Researcher: The target is a DUF4253 domain-containing protein from Streptomyces sp. WMMB 322. Its site is largely helical, with adjoining strands and loops.

The target sequence is: MERMPCEKTPGAVRNALERRPDWLMGFTRVFMCAAGEFDQKAMDEAVERWYPAACACATPGYMDELEETVRRINAGETDGMVFWDADGNGYDWDNNLVARREAGR

The starting binder, a nanobody, is: QVQLQESGGGLVQAGGSLRLSCVASGRTISTDLIVWFRQAPGKERKFVAAIIPISTTYAESVKGRFTISRDNAKNTVHLQMNSLKPEDTAVYYCHSYDGYYNEHYWGKGTQVTVSS

Predicted starting complex, target first:
């Protein structure tokens, strides 16, 4: 089972963020501030904070897909979306049951 | 299997504050799109706020009053609601989108009631 596309290390986070310079700047500012204070806990927290963004950057097209999904939902363009509840029932935006999954499989 | 559970709703006077939480189980939501929606009785479901790993989006009606945030260590997303108004009265739903598997999930919602 594949967990994440990126290692949880400062170097891997930095490398993954290179394609989004604004996010790289954000990580670098926080991490280097912590490093300049010799604060290992704050350095670890910076890695934890930016790790989800690094994973998203390491997955081709992932962040673009999320940004487009935000745009569609905010605009009410929800055709074809199926929303799953904890019981395995799938609903459309208007709360009509449109799909089911077998529980526990 | 995947469960989103909202909490933190309740009754509050206008001008008050509430903090909603959405706790996920069955999967890690750290890289998901998370959206808060709300629905008042007899009305359409409305977008409130969204968060992706490092950015946020707000409906105009809540900008400056509501703040969405993510606590990855607790697999939780929060909605801090300040300066509440009677028109904010609704059931608030947490929604997550897994862009990796292209799946949407939602919870059962939490009631927020703002009295005059």
């Amino acid at each position: 089972m594949e967990r994440m596309p990126c290692e949880k290390t400062p170097g891997a986070v930095r490398n993954a963020l290179e394609r989004r310079p604004d996010w790289l700047m954000g990580f670098t500012r926080v991490f280097m501030c912590a490093a300049g204070e010799f604060d290992q806990k704050a350095m670890d927290e910076a890695v934890e904070r930016w790790y989800p963004a690094a994973c998203a950057c390491a997955t081709p097209g992932y962040m673009d897909e999320l940004e487009e999904t935000v745009r569609r939902i905010n605009a009410g363009e929800t055709d074809g979306m199926v929303f799953w509840d904890a019981d395995g029932n799938g609903y459309d935006w208007d709360n009509n049951l449109v799909a089911r999954r077998e529980a526990g499989r | 299997q995947v469960q989103l559970q909202e909490s933190g709703g309740g009754l509050v006077q206008a001008g008050g504050s509430l903090r909603l939480s959405c706790v996920a189980s069955g999967r890690t939501i750290s890289t998901d799109l998370i959206v808060w929606f709300r629905q008042a009785p007899g009305k359409e479901r409305k977008f409130v706020a969204a968060i992706i790993p490092i950015s946020t989006t707000y409906a105009e009606s809540v900008k400056g009053r509501f703040t969405i945030s993510r606590d990855n260590a607790k697999n939780t997303v929060h909605l801090q609601m300040n300066s509440l108004k009677p028109e904010d009265t609704a059931v608030y739903y947490c929604h997550s989108y897994d862009g990796y598997y292209n799946e949407h999930y939602w919870g059962k919602g939490t009631q927020v009631t703002v009295s005059s």

Modeller: All structures and binding effects here are predicted by a model, not measured in a laboratory. Numbering runs sequentially along each chain, without an antibody scheme. Mutations are always in the binder, and each mutant is compared with the parent sequence, the best design so far.

Researcher: Is complex formation favoured or disfavoured by L33D in CDR1 with I52L in CDR2?

Modeller: Strongly disfavoured, the prediction says. In the parent sequence, L33 rests on target T69 and V70, and binder I52 on target L66 and E67. The mutant has no reliable pose. Burying aspartate's charge is a plausible cause, though I52L may contribute.

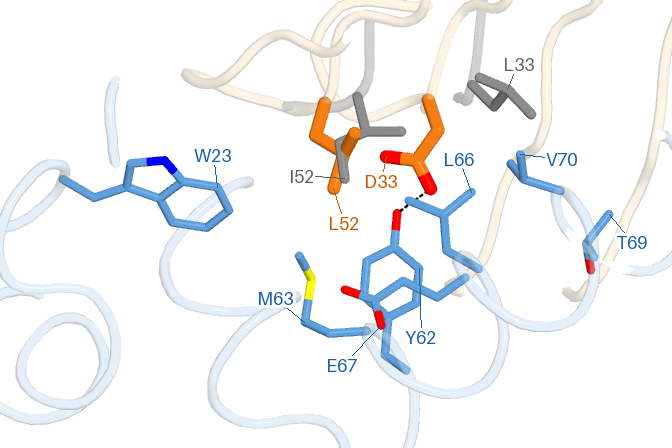
L33D and I52L near target L66, E67, T69 and V70, with old side chains gray, new ones orange and target residues blue. In every panel, a dashed line is a polar contact in that particular model; the text follows the consensus of the predictions, so the two can differ.

Researcher: Any binding penalty from L33Q with T57N in CDR2?

Modeller: Yes, a predicted penalty. Binder Q33 gives up target T69 and V70 and only grazes target L66, while binder N57 loses threonine's contact with target V70. Polar amides may cover this greasy patch poorly. The parent sequence stays.

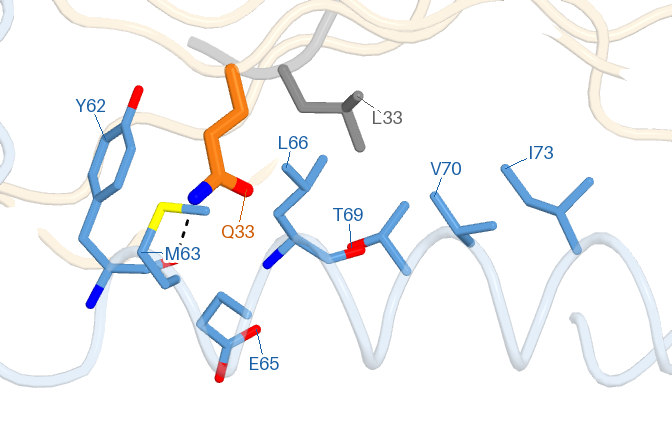
L33Q beside target L66, T69 and V70.

Researcher: Could I54L and S55L, both in CDR2, cost the binder some of its grip?

Modeller: No, the modelled grip tightens. Binder L54 keeps isoleucine's contact with target W23 and adds target W50 and A53. Binder S55 has no steady partner, whereas L55 meets target W23 and E67. The pair probably buries more nonpolar surface, and both mutations join the parent sequence.

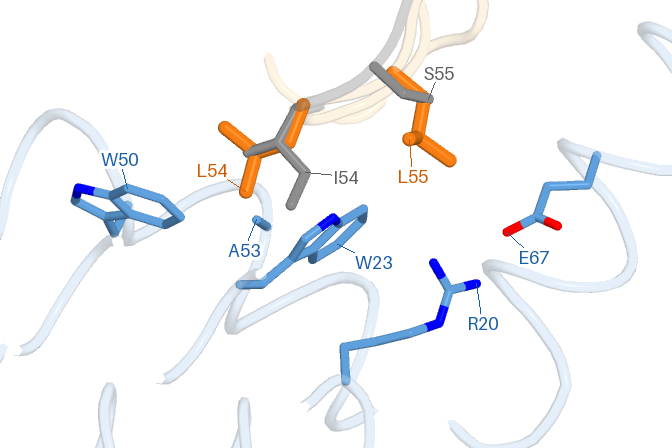
I54L and S55L among target W23, W50, A53 and E67.

Researcher: Does the mutant with T31S in CDR1 and Y101I in CDR3 bind less well than the parent sequence?

Modeller: No, it is predicted to bind about as well. Binder S31 trades threonine's packing against target P52 for a hydrogen bond to that residue's backbone, and keeps its own backbone bond to target Y62. Binder Y101 only brushes target E2, so little seems lost when isoleucine finds no partner. Neither mutation is kept.

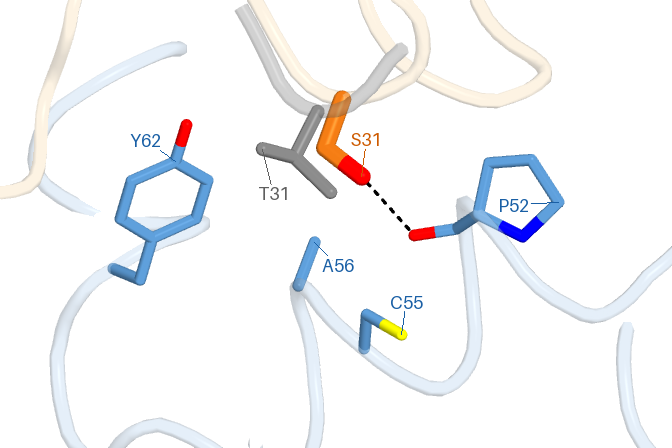
T31S beside target P52 and Y62.

Researcher: Consider L33S with L54Y. Does that raise, lower or preserve binding?

Modeller: It lowers predicted binding. Binder S33 hydrogen-bonds to target Y62 instead of covering target T69 and V70, and binder Y54 leaves the target W23 patch for target P52. The pose shifts: the framework gains hydrogen bonds to target N74, but binder S30 and T31 lose target P52. The new bonds apparently cannot replace the leucines' packing, and the mutant is dropped.

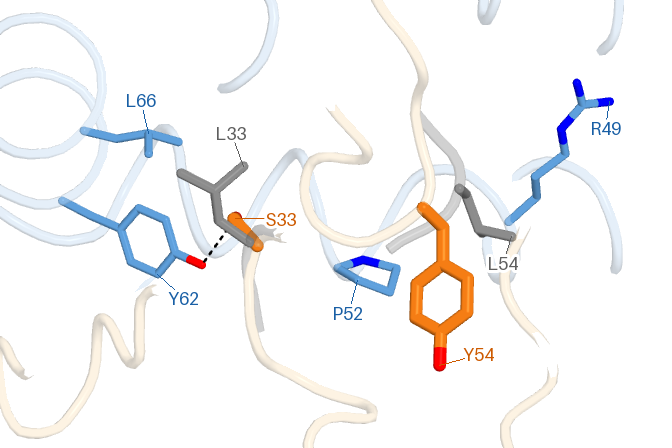
L33S and L54Y near target P52 and Y62, with the old binder laid onto the new pose.

Researcher: Do T31E in CDR1 and H95W in CDR3 make the binder stickier?

Modeller: Yes, stickier in the prediction. Binder E31 retains threonine's contacts with target P52 and Y62, reaches target C55, and forms a salt bridge with target R3. Binder H95 touches target F83, while the larger W95 spans target I73 too. Binder Y100 also gains a backbone hydrogen bond with target M1 and contact with target R3. Charge pairing and added packing could each help, and both mutations carry forward.

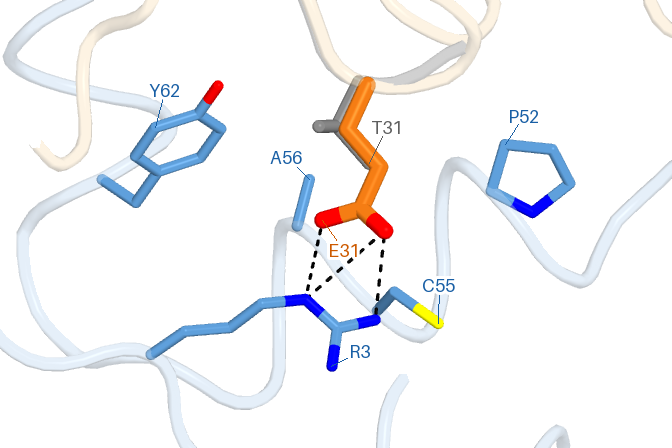
T31E with target R3, P52, C55 and Y62.

Researcher: Do L33D and the CDR3 mutation Y100M favour or disfavour the complex?

Modeller: They heavily disfavour it in the model, leaving no dependable pose. The mutant replaces both the leucine over target T69 and V70 and the aromatic ring against target R3, T59 and Y62. L33D has now fared badly with different partners, which casts suspicion on it without clearing Y100M.

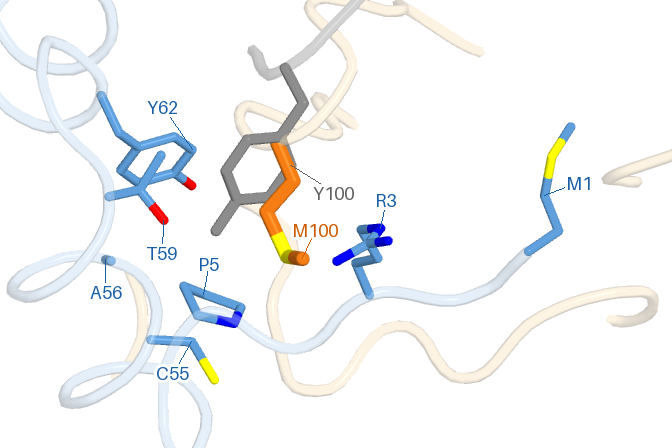
Y100M near target M1, R3, T59 and Y62.

Researcher: Is there a penalty for L54K in CDR2 with Y97L in CDR3?

Modeller: Yes, a large computed one, and the binder cannot be placed with confidence. Lysine brings a charge to where leucine meets target W23, W50 and A53. Binder Y97 lies along target E65, L66 and T69 and hydrogen-bonds to that glutamate, which a leucine side chain cannot do. Either change could be responsible.

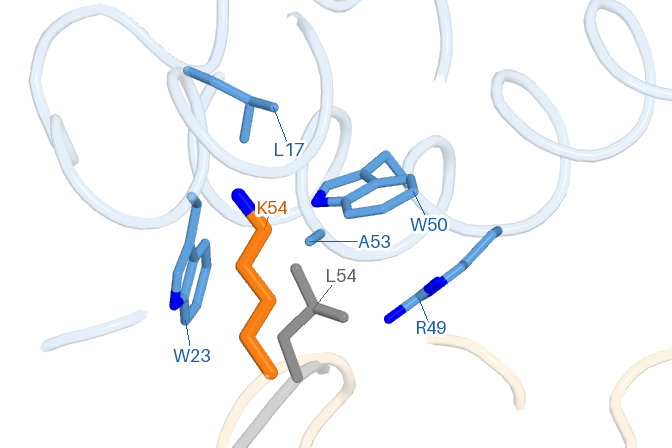
L54K near target W23, W50 and A53, with the mutant laid onto the earlier design's pose.

Researcher: Could S30L in CDR1 and A50V in CDR2 loosen the grip?

Modeller: Yes, the expected grip loosens sharply, with no trustworthy pose. Binder S30 sits against target P52, and binder A50 against target V70. Both replacements are bulkier, so crowding is a reasonable guess.

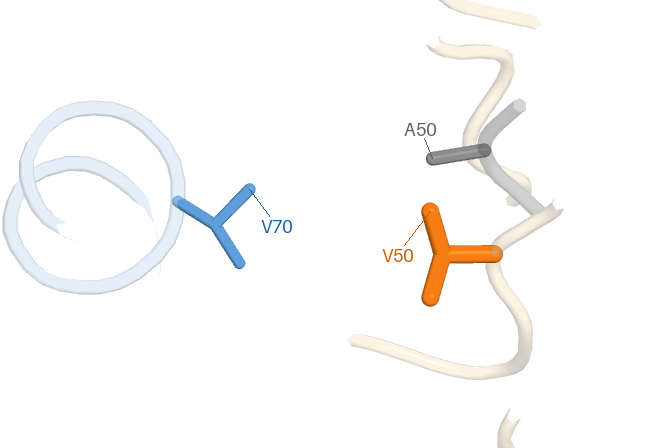
A50V beside target V70.

Researcher: Does the CDR2 mutant with L55S and T57N bind less well than the parent sequence?

Modeller: No, about equally well by prediction, so it is not adopted. Binder S55 exchanges packing against target W23 and E67 for a hydrogen bond to that tryptophan, and binder N57 keeps contact with target V70. Gains elsewhere, including binder L33 against target L66, may compensate. This hints that L55 is dispensable, and that L33Q drives the earlier penalty shared with T57N.

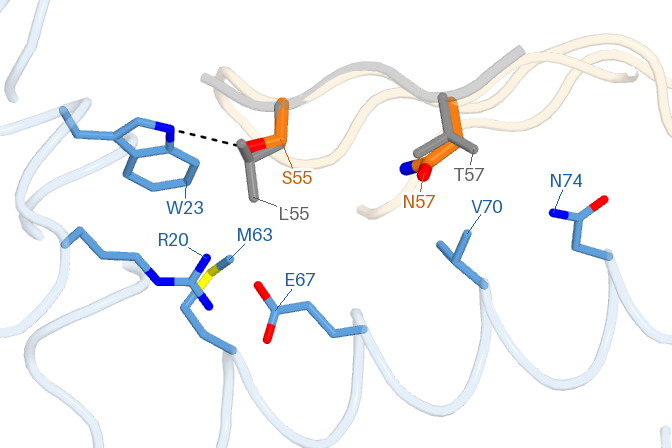
L55S and T57N near target W23, E67 and V70.

Researcher: Take S30A with L33K in CDR1. Does binding rise, fall or hold?

Modeller: Predicted binding falls steeply, and no clear pose emerges. Alanine removes a hydroxyl beside target P52, while lysine puts a charge where leucine covers target T69 and V70. That patch seems to suit positive charge no better than negative, although S30A is not separated out.

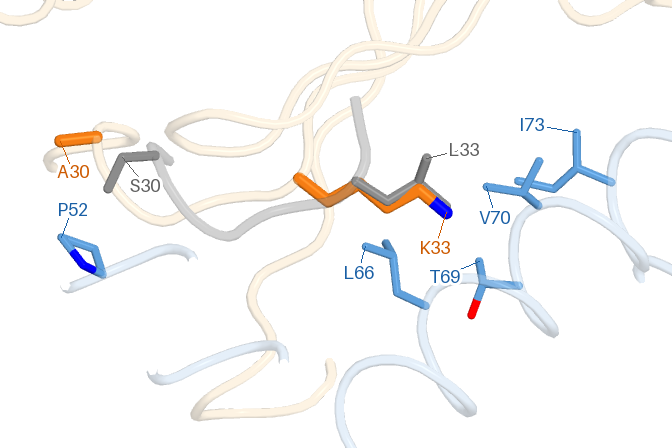
L33K and S30A near target P52, T69 and V70.

Researcher: Do P53I and L54A in CDR2 make the binder stickier?

Modeller: No, far less sticky in the model, with the pose uncertain. Binder P53 nestles against target P52 and A53, and its ring may hold the loop in shape. Alanine at binder position 54 probably lacks leucine's reach toward target W23 and W50.

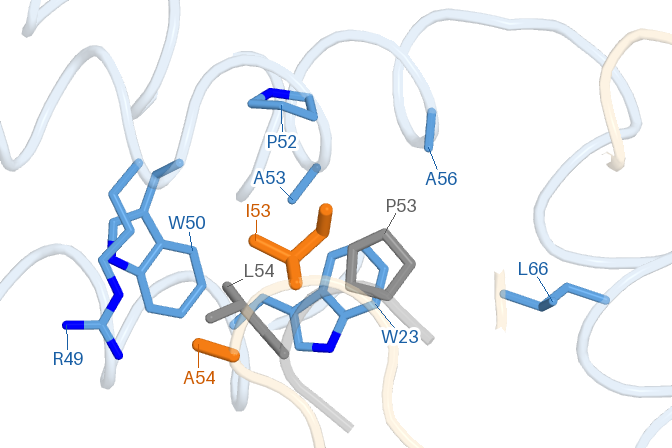
P53I and L54A among target W23, W50, P52 and A53.

Researcher: Is complex formation favoured by P53W with Y100T?

Modeller: It is computed to be strongly disfavoured, without a credible pose. Tryptophan may be too large for proline's place by target P52 and A53, and threonine too short to stand in for tyrosine against target R3, T59 and Y62.

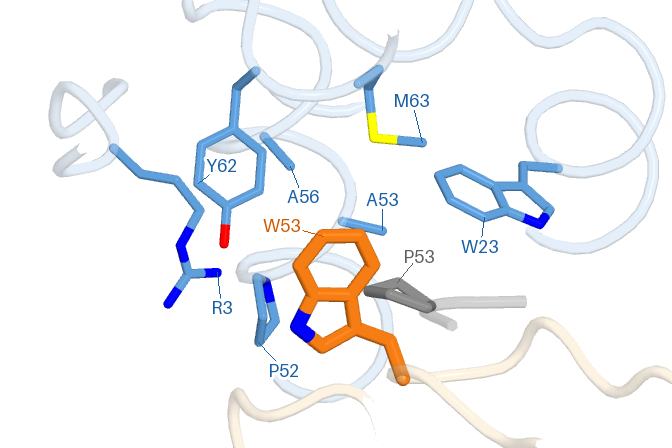
P53W near target W23, P52 and A53.

Researcher: Any penalty from I52V with Y100G?

Modeller: Yes, a severe predicted penalty, and again the placement is unreliable. Valine shortens a side chain touching target M63 and L66. Glycine removes the ring lying against target R3, T59 and Y62 and may make CDR3 floppier. Their shares of the damage are unknown, and the parent sequence stands.

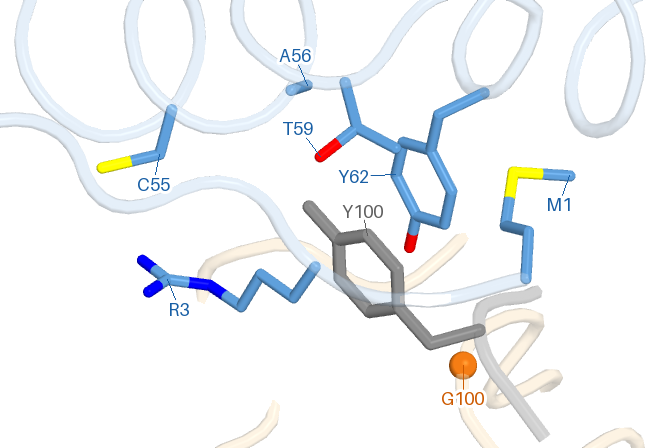
Y100G near target R3, T59 and Y62, with the mutant laid onto the earlier design's pose.

Researcher: Could Y101E and Y105R in CDR3 cost some grip?

Modeller: No, the predicted grip tightens. Binder Y101 has no steady partner, and binder Y105 only skims target W84 and R101. Now binder E101 makes a backbone hydrogen bond to target R101, while the new arginine has no lasting contact. Binder N102 gains packing and a backbone bond with target W84, and binder Y97 shifts its packing from target E65 to F83. Binder Q3 and W106 lose target A86 and F83, respectively. The benefit may come indirectly, from the loop resettling. Both mutations are kept.

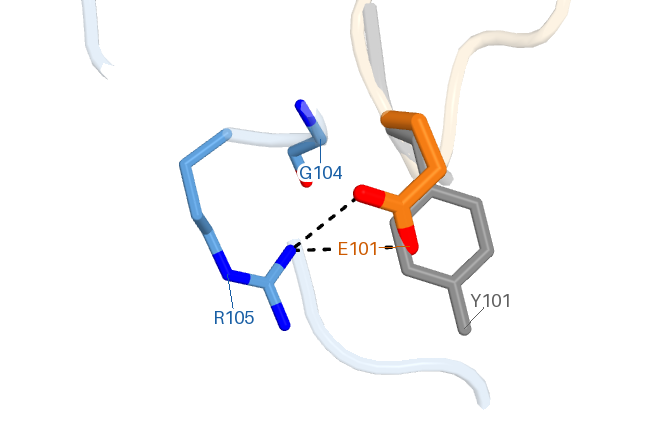
Y101E near target G104 and R105, with the old binder laid onto the new pose.

Researcher: Does the CDR3 mutant with Y100W and N102G bind less well than this parent sequence?

Modeller: Yes, less well in the prediction. Binder W100 keeps tyrosine's contacts, adds packing with target M1 and E2, and hydrogen-bonds to target Y62. Binder G102, however, loses asparagine's hold on target W84. Glycine's flexibility may undo that backbone pairing and outweigh the gains.

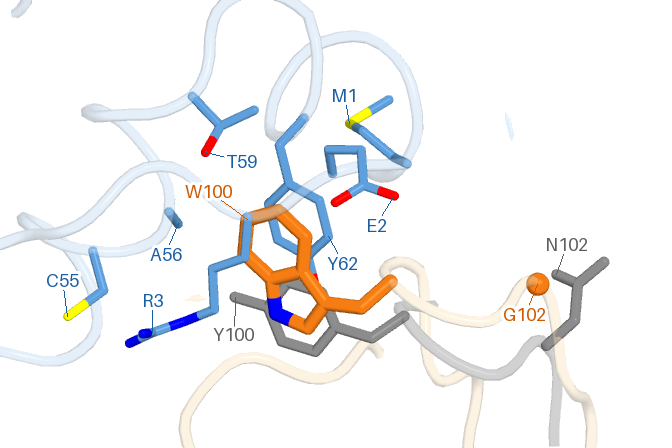
Y100W and N102G, shown with target M1, E2, R3 and Y62.

Researcher: Consider L54W in CDR2 with E103F in CDR3. Does that raise, lower or preserve binding?

Modeller: It greatly lowers modelled binding. Binder W54 keeps target W23 but leaves target A53 for a stretch including target Y62, L66 and E67. Binder F103 engages target T69, M81, F83 and W84, whereas glutamate makes only glancing contacts. The pose shifts, and binder S30, E31 and F37 lose target P52, C55 and I73, respectively. The large rings seem to win local contacts at the expense of the overall fit.

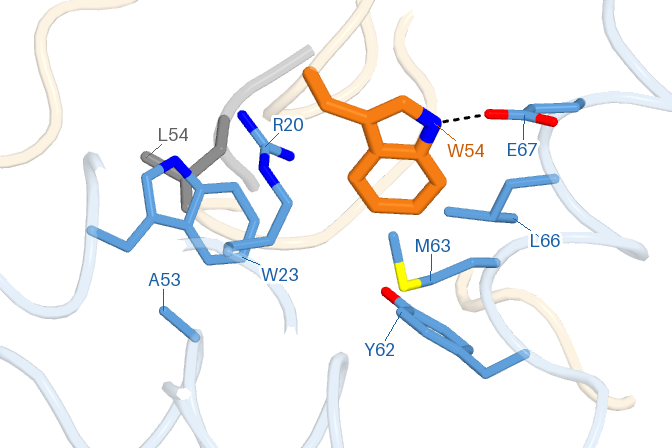
L54W among target W23, Y62, M63, L66 and E67.

Researcher: Which design comes out best overall?

Modeller: The one carrying T31E, I54L, S55L, H95W, Y101E and Y105R. It is predicted to bind far better than the start, with a confidently modelled interface.

Its sequence is: QVQLQESGGGLVQAGGSLRLSCVASGRTISEDLIVWFRQAPGKERKFVAAIIPLLTTYAESVKGRFTISRDNAKNTVHLQMNSLKPEDTAVYYCWSYDGYENEHRWGKGTQVTVSS

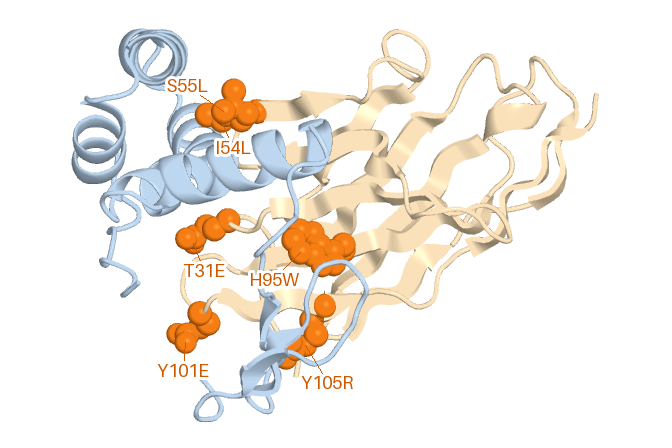
The whole final complex, with the target pale blue, the binder pale orange and side chains that differ from the start as orange spheres.

Researcher: What does this target want from a binder?

Modeller: The predictions favour medium-sized nonpolar side chains against the helices: binder L33 on target T69 and V70, binder I52 on target M63 and L66, and binder L54 on target W23 and A53, with proline just before it. Binder positions 55 and 57 appear more forgiving.

They also favour glutamate at binder position 31 facing target R3, and aromatics in CDR3: binder W95 across target I73 and F83, binder Y97 bonded to target E65, and binder Y100 against target R3, T59 and Y62. Binder N102 and H104 pair their backbones with target W84, in a loop that does well with glutamate at 101 and arginine at 105.

Because the mutations come in pairs, single-position preferences remain inferences. Still, the predictions argue against polar or charged residues at binder position 33, added bulk at 30 and 50 together, replacing the proline at 53, tiny, charged or aromatic residues at 54, losing the rings at 97 or 100, and glycine at 102.